# Nanobody swaps against a Cu-Zn superoxide dismutase

A lone phenylalanine, flanked by an alanine and a glutamate, is the only aromatic residue in this site on the Cu-Zn superoxide dismutase of an unclassified Elusimicrobiota bacterium. The structures and binding outcomes described here are all computed, not measured.

Target: MKNTFRAGAGVLLSAALAFAGTKTDVGAARIAGTAKDSSLSGTARFEEVKGGLKLTLALSGAPSGTHALHIHEFGDCSDSGNAAGGHYNPDGAPHGNALKDGKRAHPGDLGNVTITDGKLAFEAVLPRVSLNSGRRPVAGRTIVLHEKADDFGQPVGNAGARVACGVIAVVGKKNPERK

Starting nanobody: QVQLVESGGGLVQAGGSLRLSCAASGNIADFYKVGWYRQTPGSQRELVATIIGATSTNAGNTNYVDSVKGRFTISGDNAKNTVYLQMSSLKPEDTAVYYCNLRPLWGDIVRNDEYWGQGTQVTVSS

Folding the sequences together gives this model.
């Protein structure tokens, strides 16, 4: 009399391991000149780091001088880069320099770079953007070099024609065993 | 293969200046990052400064550890395949063996090519 078989279904608790804050995807853009006979070529690499998204950029065959560098909204370099659309601006910010001005600038406004002897090597940590997660992912967008310097005026910095373009793609994962 | 040779170390009084050189030879990539590191006995190598690329005209291409900002300047000379560390306002705590390190920026994602020099001693007397 009394008490009751335990109907203890053995519930396996699946422990979902969340890697909060771990971002191992690597992005890249293959960069080409927009002119038909351009010799411009290069690569951008994107990696998540403390403080933002690290961009490492190398170009050859590029025009010497000071040039605006932007991330544009669409991942299409056709029509001499015009198919890339406007600056990447998911938050509706004014034009500026995202590396200095924080949220008072388009997240894709990377300021100016200086090209010497047709070559550029450039590295910066892009604040407030990520590769393919969070509020402001840049995967599937474009990185664009302009013919002129960004003058930081509204609405887009007066930088002129788009002379180089590359689509940003997720291309792999970090090698955790290497520096 | 890449070989790195540091030079320019020596003995200097506090407040003095030295210029270190890191000369690279061999199959040097078009795009690379060079770092100066220093080490005292019993410690790990400490990063001092980095420069990315053959020229350093872009604002983000040089970086310094806080303890040397405003006193040390890293620069490059593409024609000589040489990177310099100009050291000013030297302090006794800057005493160390200084090493240069070179890493190609591109290449096989599996290869992690990294090259070190033999080091040059810097001694700062009070």
């Amino acid at each position: 009399m009394k008490n009751t078989f335990r109907a203890g279904a053995g519930v396996l608790l699946s422990a979902a391991l969340a890697f909060a804050g771990t971002k191992t995807d690597v992005g890249a853009a293959r960069i080409a000149g927009t002119a038909k006979d351009s010799s411009l070529s290069g690569t951008a690499r994107f990696e998540e780091v403390k403080g933002g998204l690290k961009l490492t950029l190398a170009l050859s065959g590029a025009p010497s001088g000071t040039h605006a560098l932007h991330i544009h909204e669409f991942g299409d370099c056709s029509d001499s880069g015009n198919a890339a659309g406007g600056h990447y601006n998911p938050d509706g910010a004014p034009h500026g320099n995202a590396l200095k001005d924080g949220k008072r600038a388009h997240p894709g406004d990377l300021g100016n770079v200086t090209i010497t002897d047709g070559k550029l090597a450039f590295e910066a940590v892009l604040p407030r953007v990520s590769l393919n997660s969070g509020r402001r992912p840049v995967a599937g967008r474009t990185i664009v070099l302009h013919e002129k310097a960004d003058d930081f005026g509204q609405p887009v910095g007066n930088a002129g024609a788009r002379v180089a373009c590359g689509v940003i793609a997720v291309v792999g994962k970090k090698n955790p065993e290497r520096k | 293969q890449v070989q790195l040779v540091e030079s320019g170390g020596g003995l200097v009084q506090a407040g003095g200046s030295l210029r270190l050189s890191c000369a690279a030879s061999g199959n040097i990539a078009d795009f690379y990052k060079v770092g100066w590191y220093r080490q005292t006995p019993g410690s790990q190598r400490e990063l001092v400064a980095t420069i990315i690329g053959a020229t350093s005209t872009n604002a983000g291409n040089t970086n310094y550890v806080d303890s040397v900002k405003g006193r040390f300047t890293i620069s490059g000379d593409n024609a000589k395949n040489t990177v310099y560390l100009q050291m000013s306002s030297l302090k006794p705590e800057d005493t160390a063996v200084y090493y240069c390190n070179l890493r190609p920026l591109w290449g096989d994602i599996v290869r992690n090519d990294e090259y070190w020099g033999q080091g040059t001693q810097v001694t700062v007397s009070s």

Numbering runs sequentially along each chain, and residues belong to the nanobody unless identified as the target's. Each mutant is built from and compared with the reference, the best design so far.

## Isoleucine in place of Gly53

What does isoleucine do at this CDR2 position? Predicted affinity falls. Gly53 only grazes target Ala121, and the mutant cannot be placed reliably, suggesting too little room for a bulky, branched side chain.

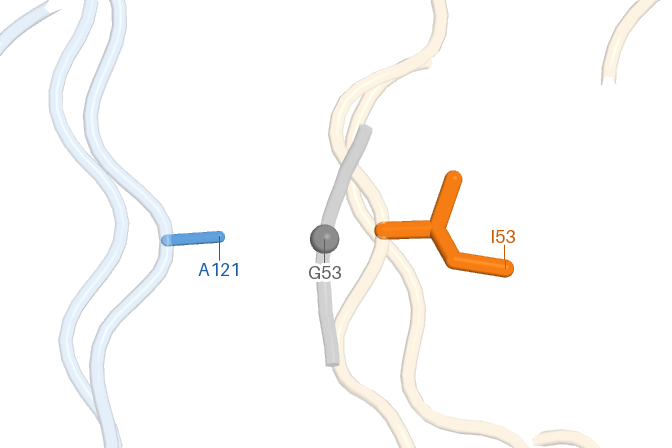
Isoleucine (orange) in place of Gly53 (gray), with target Ala121 (blue). Here and below, any dashes link polar atoms that lie close in one sampled model; some don't hold up in repeat predictions, and the text doesn't count them.

## Glutamine in place of Asp30, arginine in place of Asn112

How do these CDR1 and CDR3 swaps fare together? They bring a predicted loss, with no dependable pose. In the reference, Asp30 forms a salt bridge with target Lys119, and Asn112 rests against target Arg178. Glutamine gives up the negative charge and arginine may be repelled, so either could be responsible.

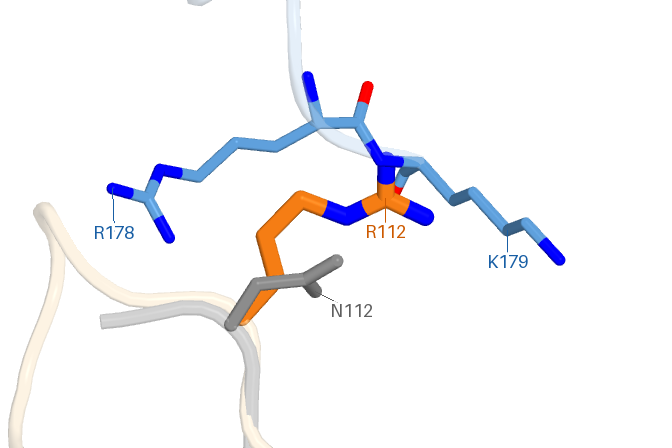
Arginine in place of Asn112, overlaid on the reference pose, with target Arg178 and Lys179.

## Threonine in place of Asn58, arginine in place of Leu105

What follows from threonine in CDR2 and arginine in CDR3? Predicted affinity drops. Asn58 has no stable partner, while Leu105 lies against target Thr56. Burying a charge there could be costly, but the pose is uncertain and neither swap is isolated.

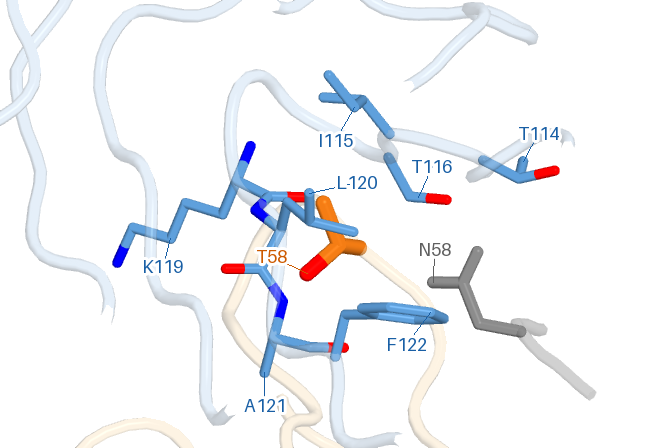
Threonine in place of Asn58, overlaid on the reference pose, with target residues including Thr114, Leu120 and Ala121.

## Tyrosine in place of Lys33

What happens when this CDR1 lysine becomes tyrosine? The result is a predicted loss. Lys33 makes a salt bridge to target Glu123 that neutral tyrosine cannot reproduce, which may explain why no clear binding arrangement emerges.

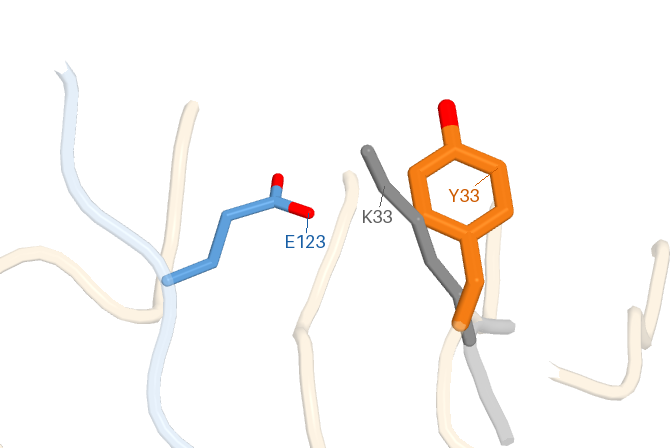
Tyrosine in place of Lys33, overlaid on the reference pose, with target Glu123.

## Isoleucine in place of Leu105, glycine in place of Val110

How does CDR3 take this pair? Predicted affinity rises, and the mutant becomes the reference. Ile105 keeps leucine's contact with target Thr56, Gly110 loses valine's faint touch on target Asn175, and the pose shifts. Isoleucine's branching may fit the strand better, or glycine may let the loop relax, but neither can be credited alone.

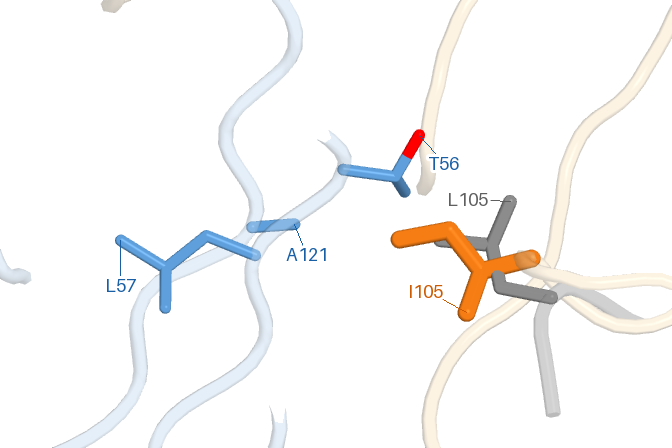
Isoleucine in place of Leu105, with target Thr56, Leu57 and Ala121.

## Tyrosine in place of Phe31, glycine in place of Asn58

What comes of adding a hydroxyl in CDR1 and removing a side chain in CDR2? Predicted affinity falls sharply, and the pose becomes unreliable. In the reference, Phe31 presses against target Ala58 and Lys119, while Asn58 now skims target Thr114, Leu120 and Ala121. Either patch could be disturbed.

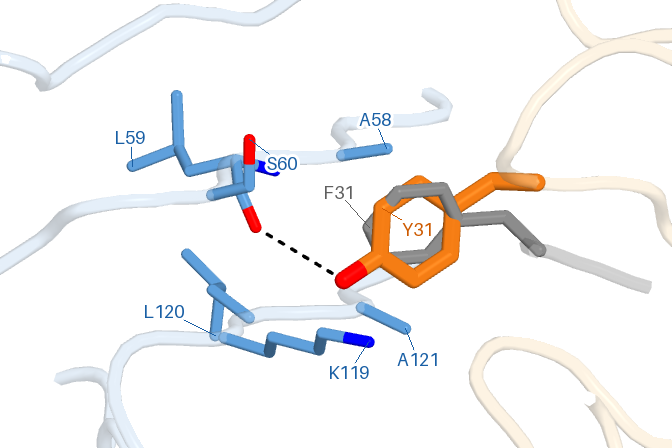
Tyrosine in place of Phe31, with target residues including Ala58, Leu59 and Lys119.

## Tyrosine in place of Phe31

What does the tyrosine do alone? It again gives a large predicted loss and no trustworthy pose, so this swap is enough to do the damage. The ring's seat against target Ala58 and Lys119 probably lacks the space or the hydrogen-bond partner that a hydroxyl needs.

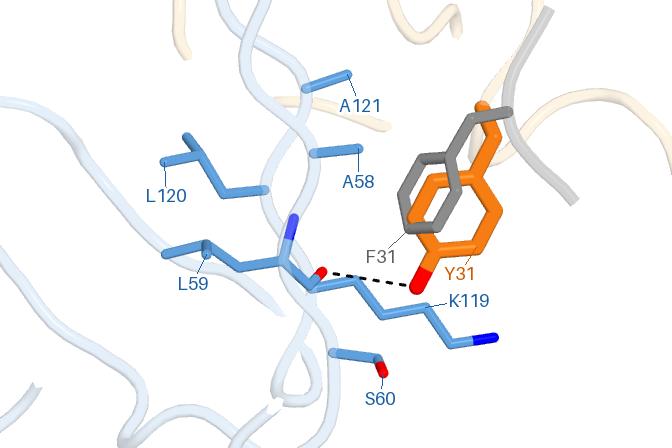
Tyrosine in place of Phe31, with target Ala58 to Ser60 and Lys119 to Ala121.

## Tyrosine in place of Phe31, valine in place of Ile52

How does the same tyrosine combine with valine in CDR2? Predicted affinity falls steeply. Ile52 leans on target Glu123 in the reference, but the mutant's contacts are uncertain. Because tyrosine alone does comparable harm, this says little about valine.

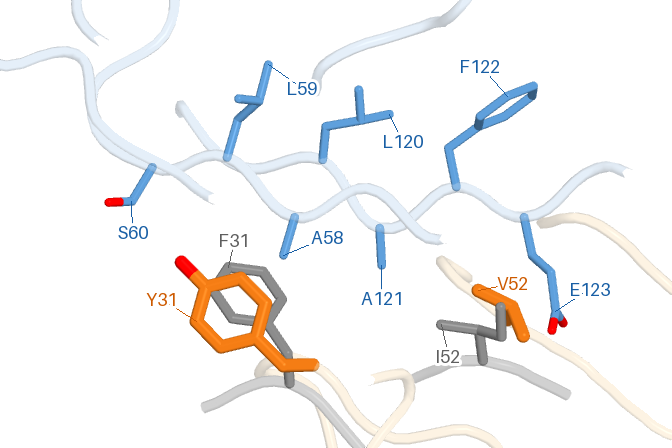
Tyrosine in place of Phe31 and valine in place of Ile52, with target residues including Ala58, Phe122 and Glu123.

## Phenylalanine in place of Trp106

What does a smaller aromatic ring do in CDR3? It yields a predicted gain and is carried forward. Like tryptophan, phenylalanine covers target Thr43, Arg45, Thr56 and Ala58, and it adds a backbone hydrogen bond to that arginine. The compact ring may let the main chain settle into a better position.

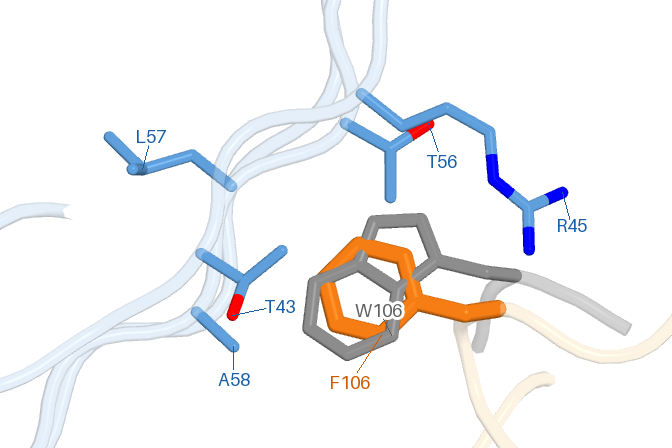
Phenylalanine in place of Trp106, with target Thr43, Arg45 and Thr56 to Ala58.

## Alanine in place of Gly53

What difference does one methyl group make here? Predicted affinity is about level, and the reference keeps glycine. Both residues just brush target Ala121. Given the isoleucine result, the position seems to have room for only a small side chain.

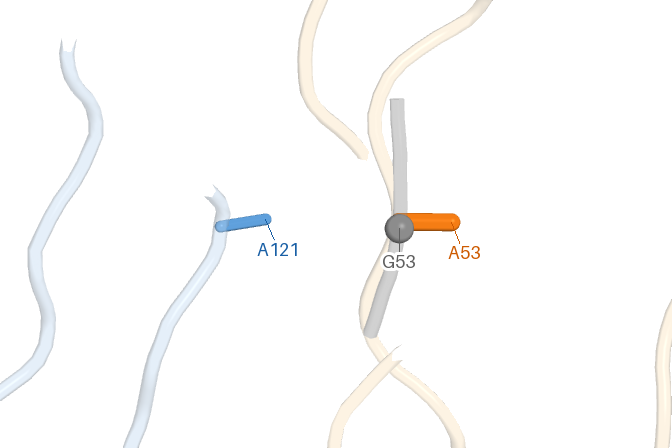
Alanine in place of Gly53, with target Ala121.

## Valine in place of Ile105

How does trimming one carbon from this CDR3 residue play out? A large predicted loss follows. Ile105 touches target Thr56 and Ala121, on separate strands. Valine may be too short to span them, though there is no reliable pose to confirm this.

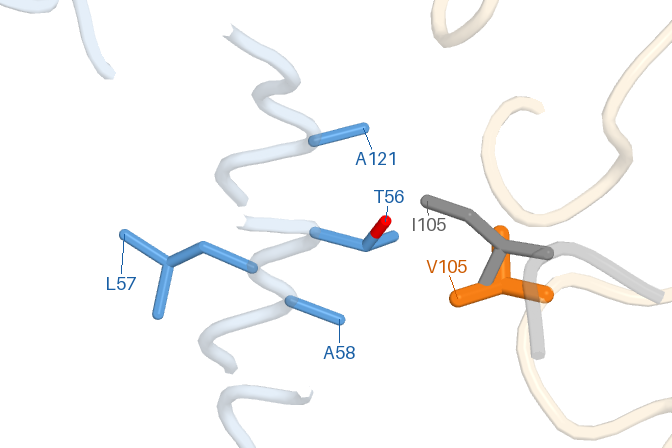
Valine in place of Ile105, overlaid on the reference pose, with target Thr56 to Ala58 and Ala121.

## Leucine in place of Phe106

What if this CDR3 ring becomes a branched chain? Predicted affinity plunges, and the binder's placement is unclear. Leucine is hydrophobic too, but probably cannot cover target Thr43, Arg45, Thr56 and Ala58 as the flat rings of phenylalanine and tryptophan do.

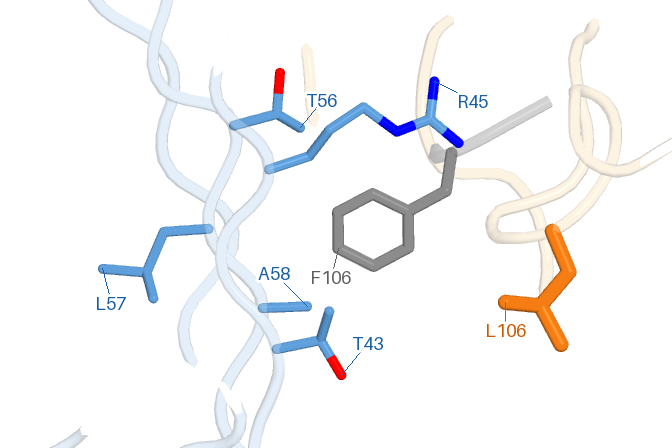
Leucine in place of Phe106, overlaid on the reference pose, with target Thr43, Arg45 and Thr56 to Ala58.

## Glutamate in place of Lys33

What does reversing this CDR1 charge do? It causes a large predicted loss, with no settled pose. Lys33 sits near the like charge of target Lys54 but pairs with target Glu123. Turning that salt bridge into repulsion apparently outweighs any new attraction to the target's lysine.

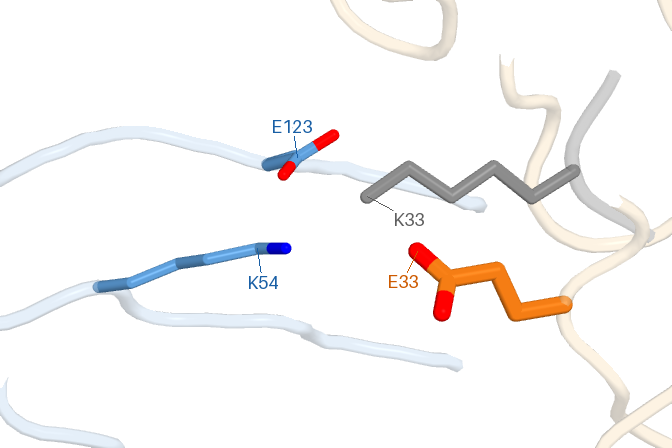
Glutamate in place of Lys33, with target Lys54 and Glu123.

## Leucine in place of Ala29

How does a larger hydrophobic residue fare at this CDR1 position? Predicted affinity falls. Neither residue makes lasting contact with the target. In CDR2, Thr55 gains packing against target Thr116, while Thr57 trades its packing there for a hydrogen bond. These changes do not explain the loss.

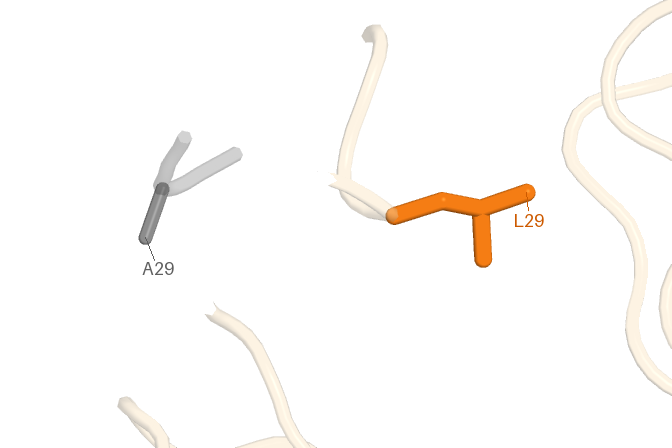
Leucine in place of Ala29, with the reference binder overlaid on the mutant's pose.

## Valine in place of Ile52

What does this CDR2 valine do by itself? Predicted affinity rises, and Val52 joins the reference. Both side chains lie against target Ala121, Phe122 and Glu123, so the contacts offer no clear reason; the shorter one may fit with less strain. The earlier pairing with Tyr31 gave no sign of this benefit.

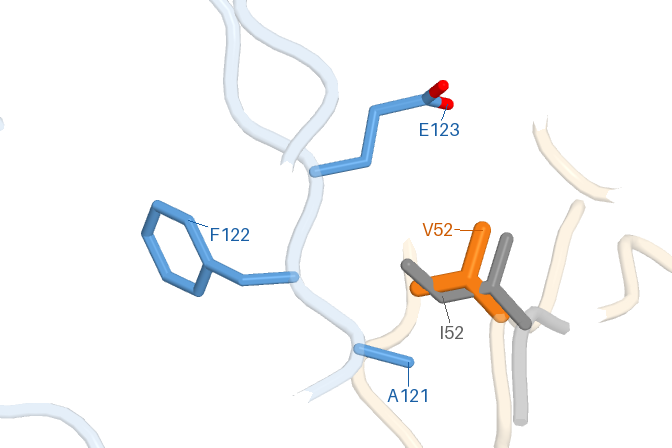
Valine in place of Ile52, with target Ala121, Phe122 and Glu123.

## Asparagine in place of Ile28

What happens when this CDR1 position turns polar? Predicted affinity hardly moves, and Ile28 stays. Neither residue engages the target steadily. Elsewhere, Phe31 gains contact with target Ala121, Thr55 packs and hydrogen-bonds with target Thr116, and Ala54 leaves target Lys119. These changes may cancel out.

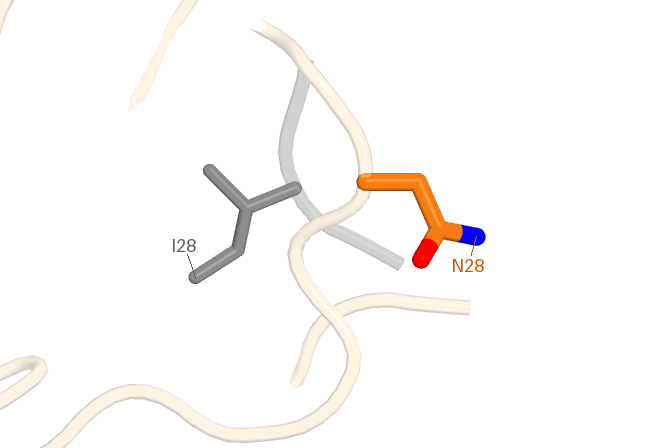
Asparagine in place of Ile28, with no target residue near enough to draw.

## Leucine in place of Ala54, asparagine in place of Phe106

How do these CDR2 and CDR3 swaps combine? The predicted loss is large, and no convincing pose remains. Ala54 sits against target Lys119, where leucine may crowd, and asparagine removes the ring lying over target Thr43, Arg45, Thr56 and Ala58. The earlier Leu106 mutant makes ring loss a plausible cause, but both swaps may contribute.

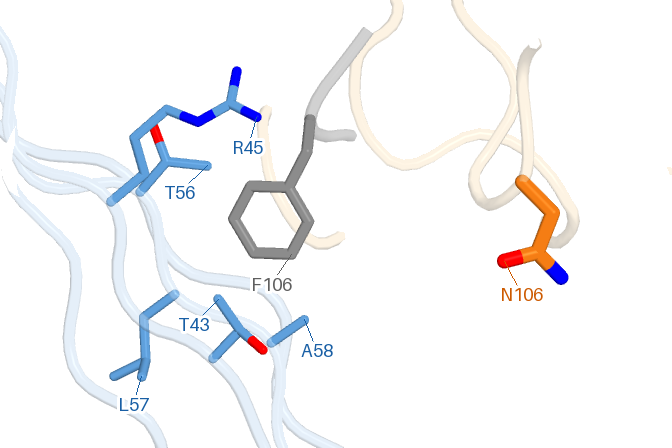
Asparagine in place of Phe106, overlaid on the reference pose, with target Thr43, Arg45 and Thr56 to Ala58.

## The resulting nanobody

The best design carries Val52, Ile105, Phe106 and Gly110. Its predicted affinity is far above that of the start, and its interface is modelled with moderate confidence.

Final sequence: QVQLVESGGGLVQAGGSLRLSCAASGNIADFYKVGWYRQTPGSQRELVATIVGATSTNAGNTNYVDSVKGRFTISGDNAKNTVYLQMSSLKPEDTAVYYCNLRPIFGDIGRNDEYWGQGTQVTVSS

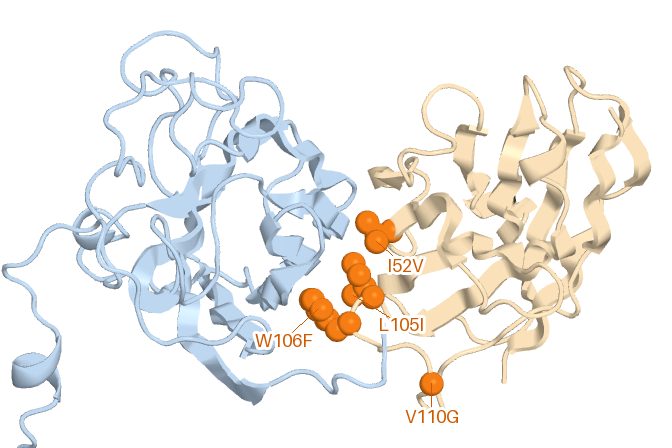
The final complex, with the target pale blue, the binder pale orange and side chains that differ from the start as orange spheres.

## What this target wants from a binder

The predictions favor closely sized hydrophobic side chains across the target's strands: phenylalanine at binder positions 31 and 106, isoleucine at 105 and valine at 52. They also favor lysine at 33, paired with target Glu123, and glycine or alanine at 53. Gly110 is supported only in combination with Ile105.

Polar contacts surround this core in the final model. Thr55 hydrogen-bonds to target Lys119, framework Asn61 to the backbone of target Glu123, and Asp108 forms a salt bridge with target Arg45, although no swap tests them.

The predictions argue against a ring hydroxyl at 31, losing the positive charge at 33, bulk at 53, a shorter chain at 105, a nonaromatic residue at 106 and, for unclear reasons, leucine at 29.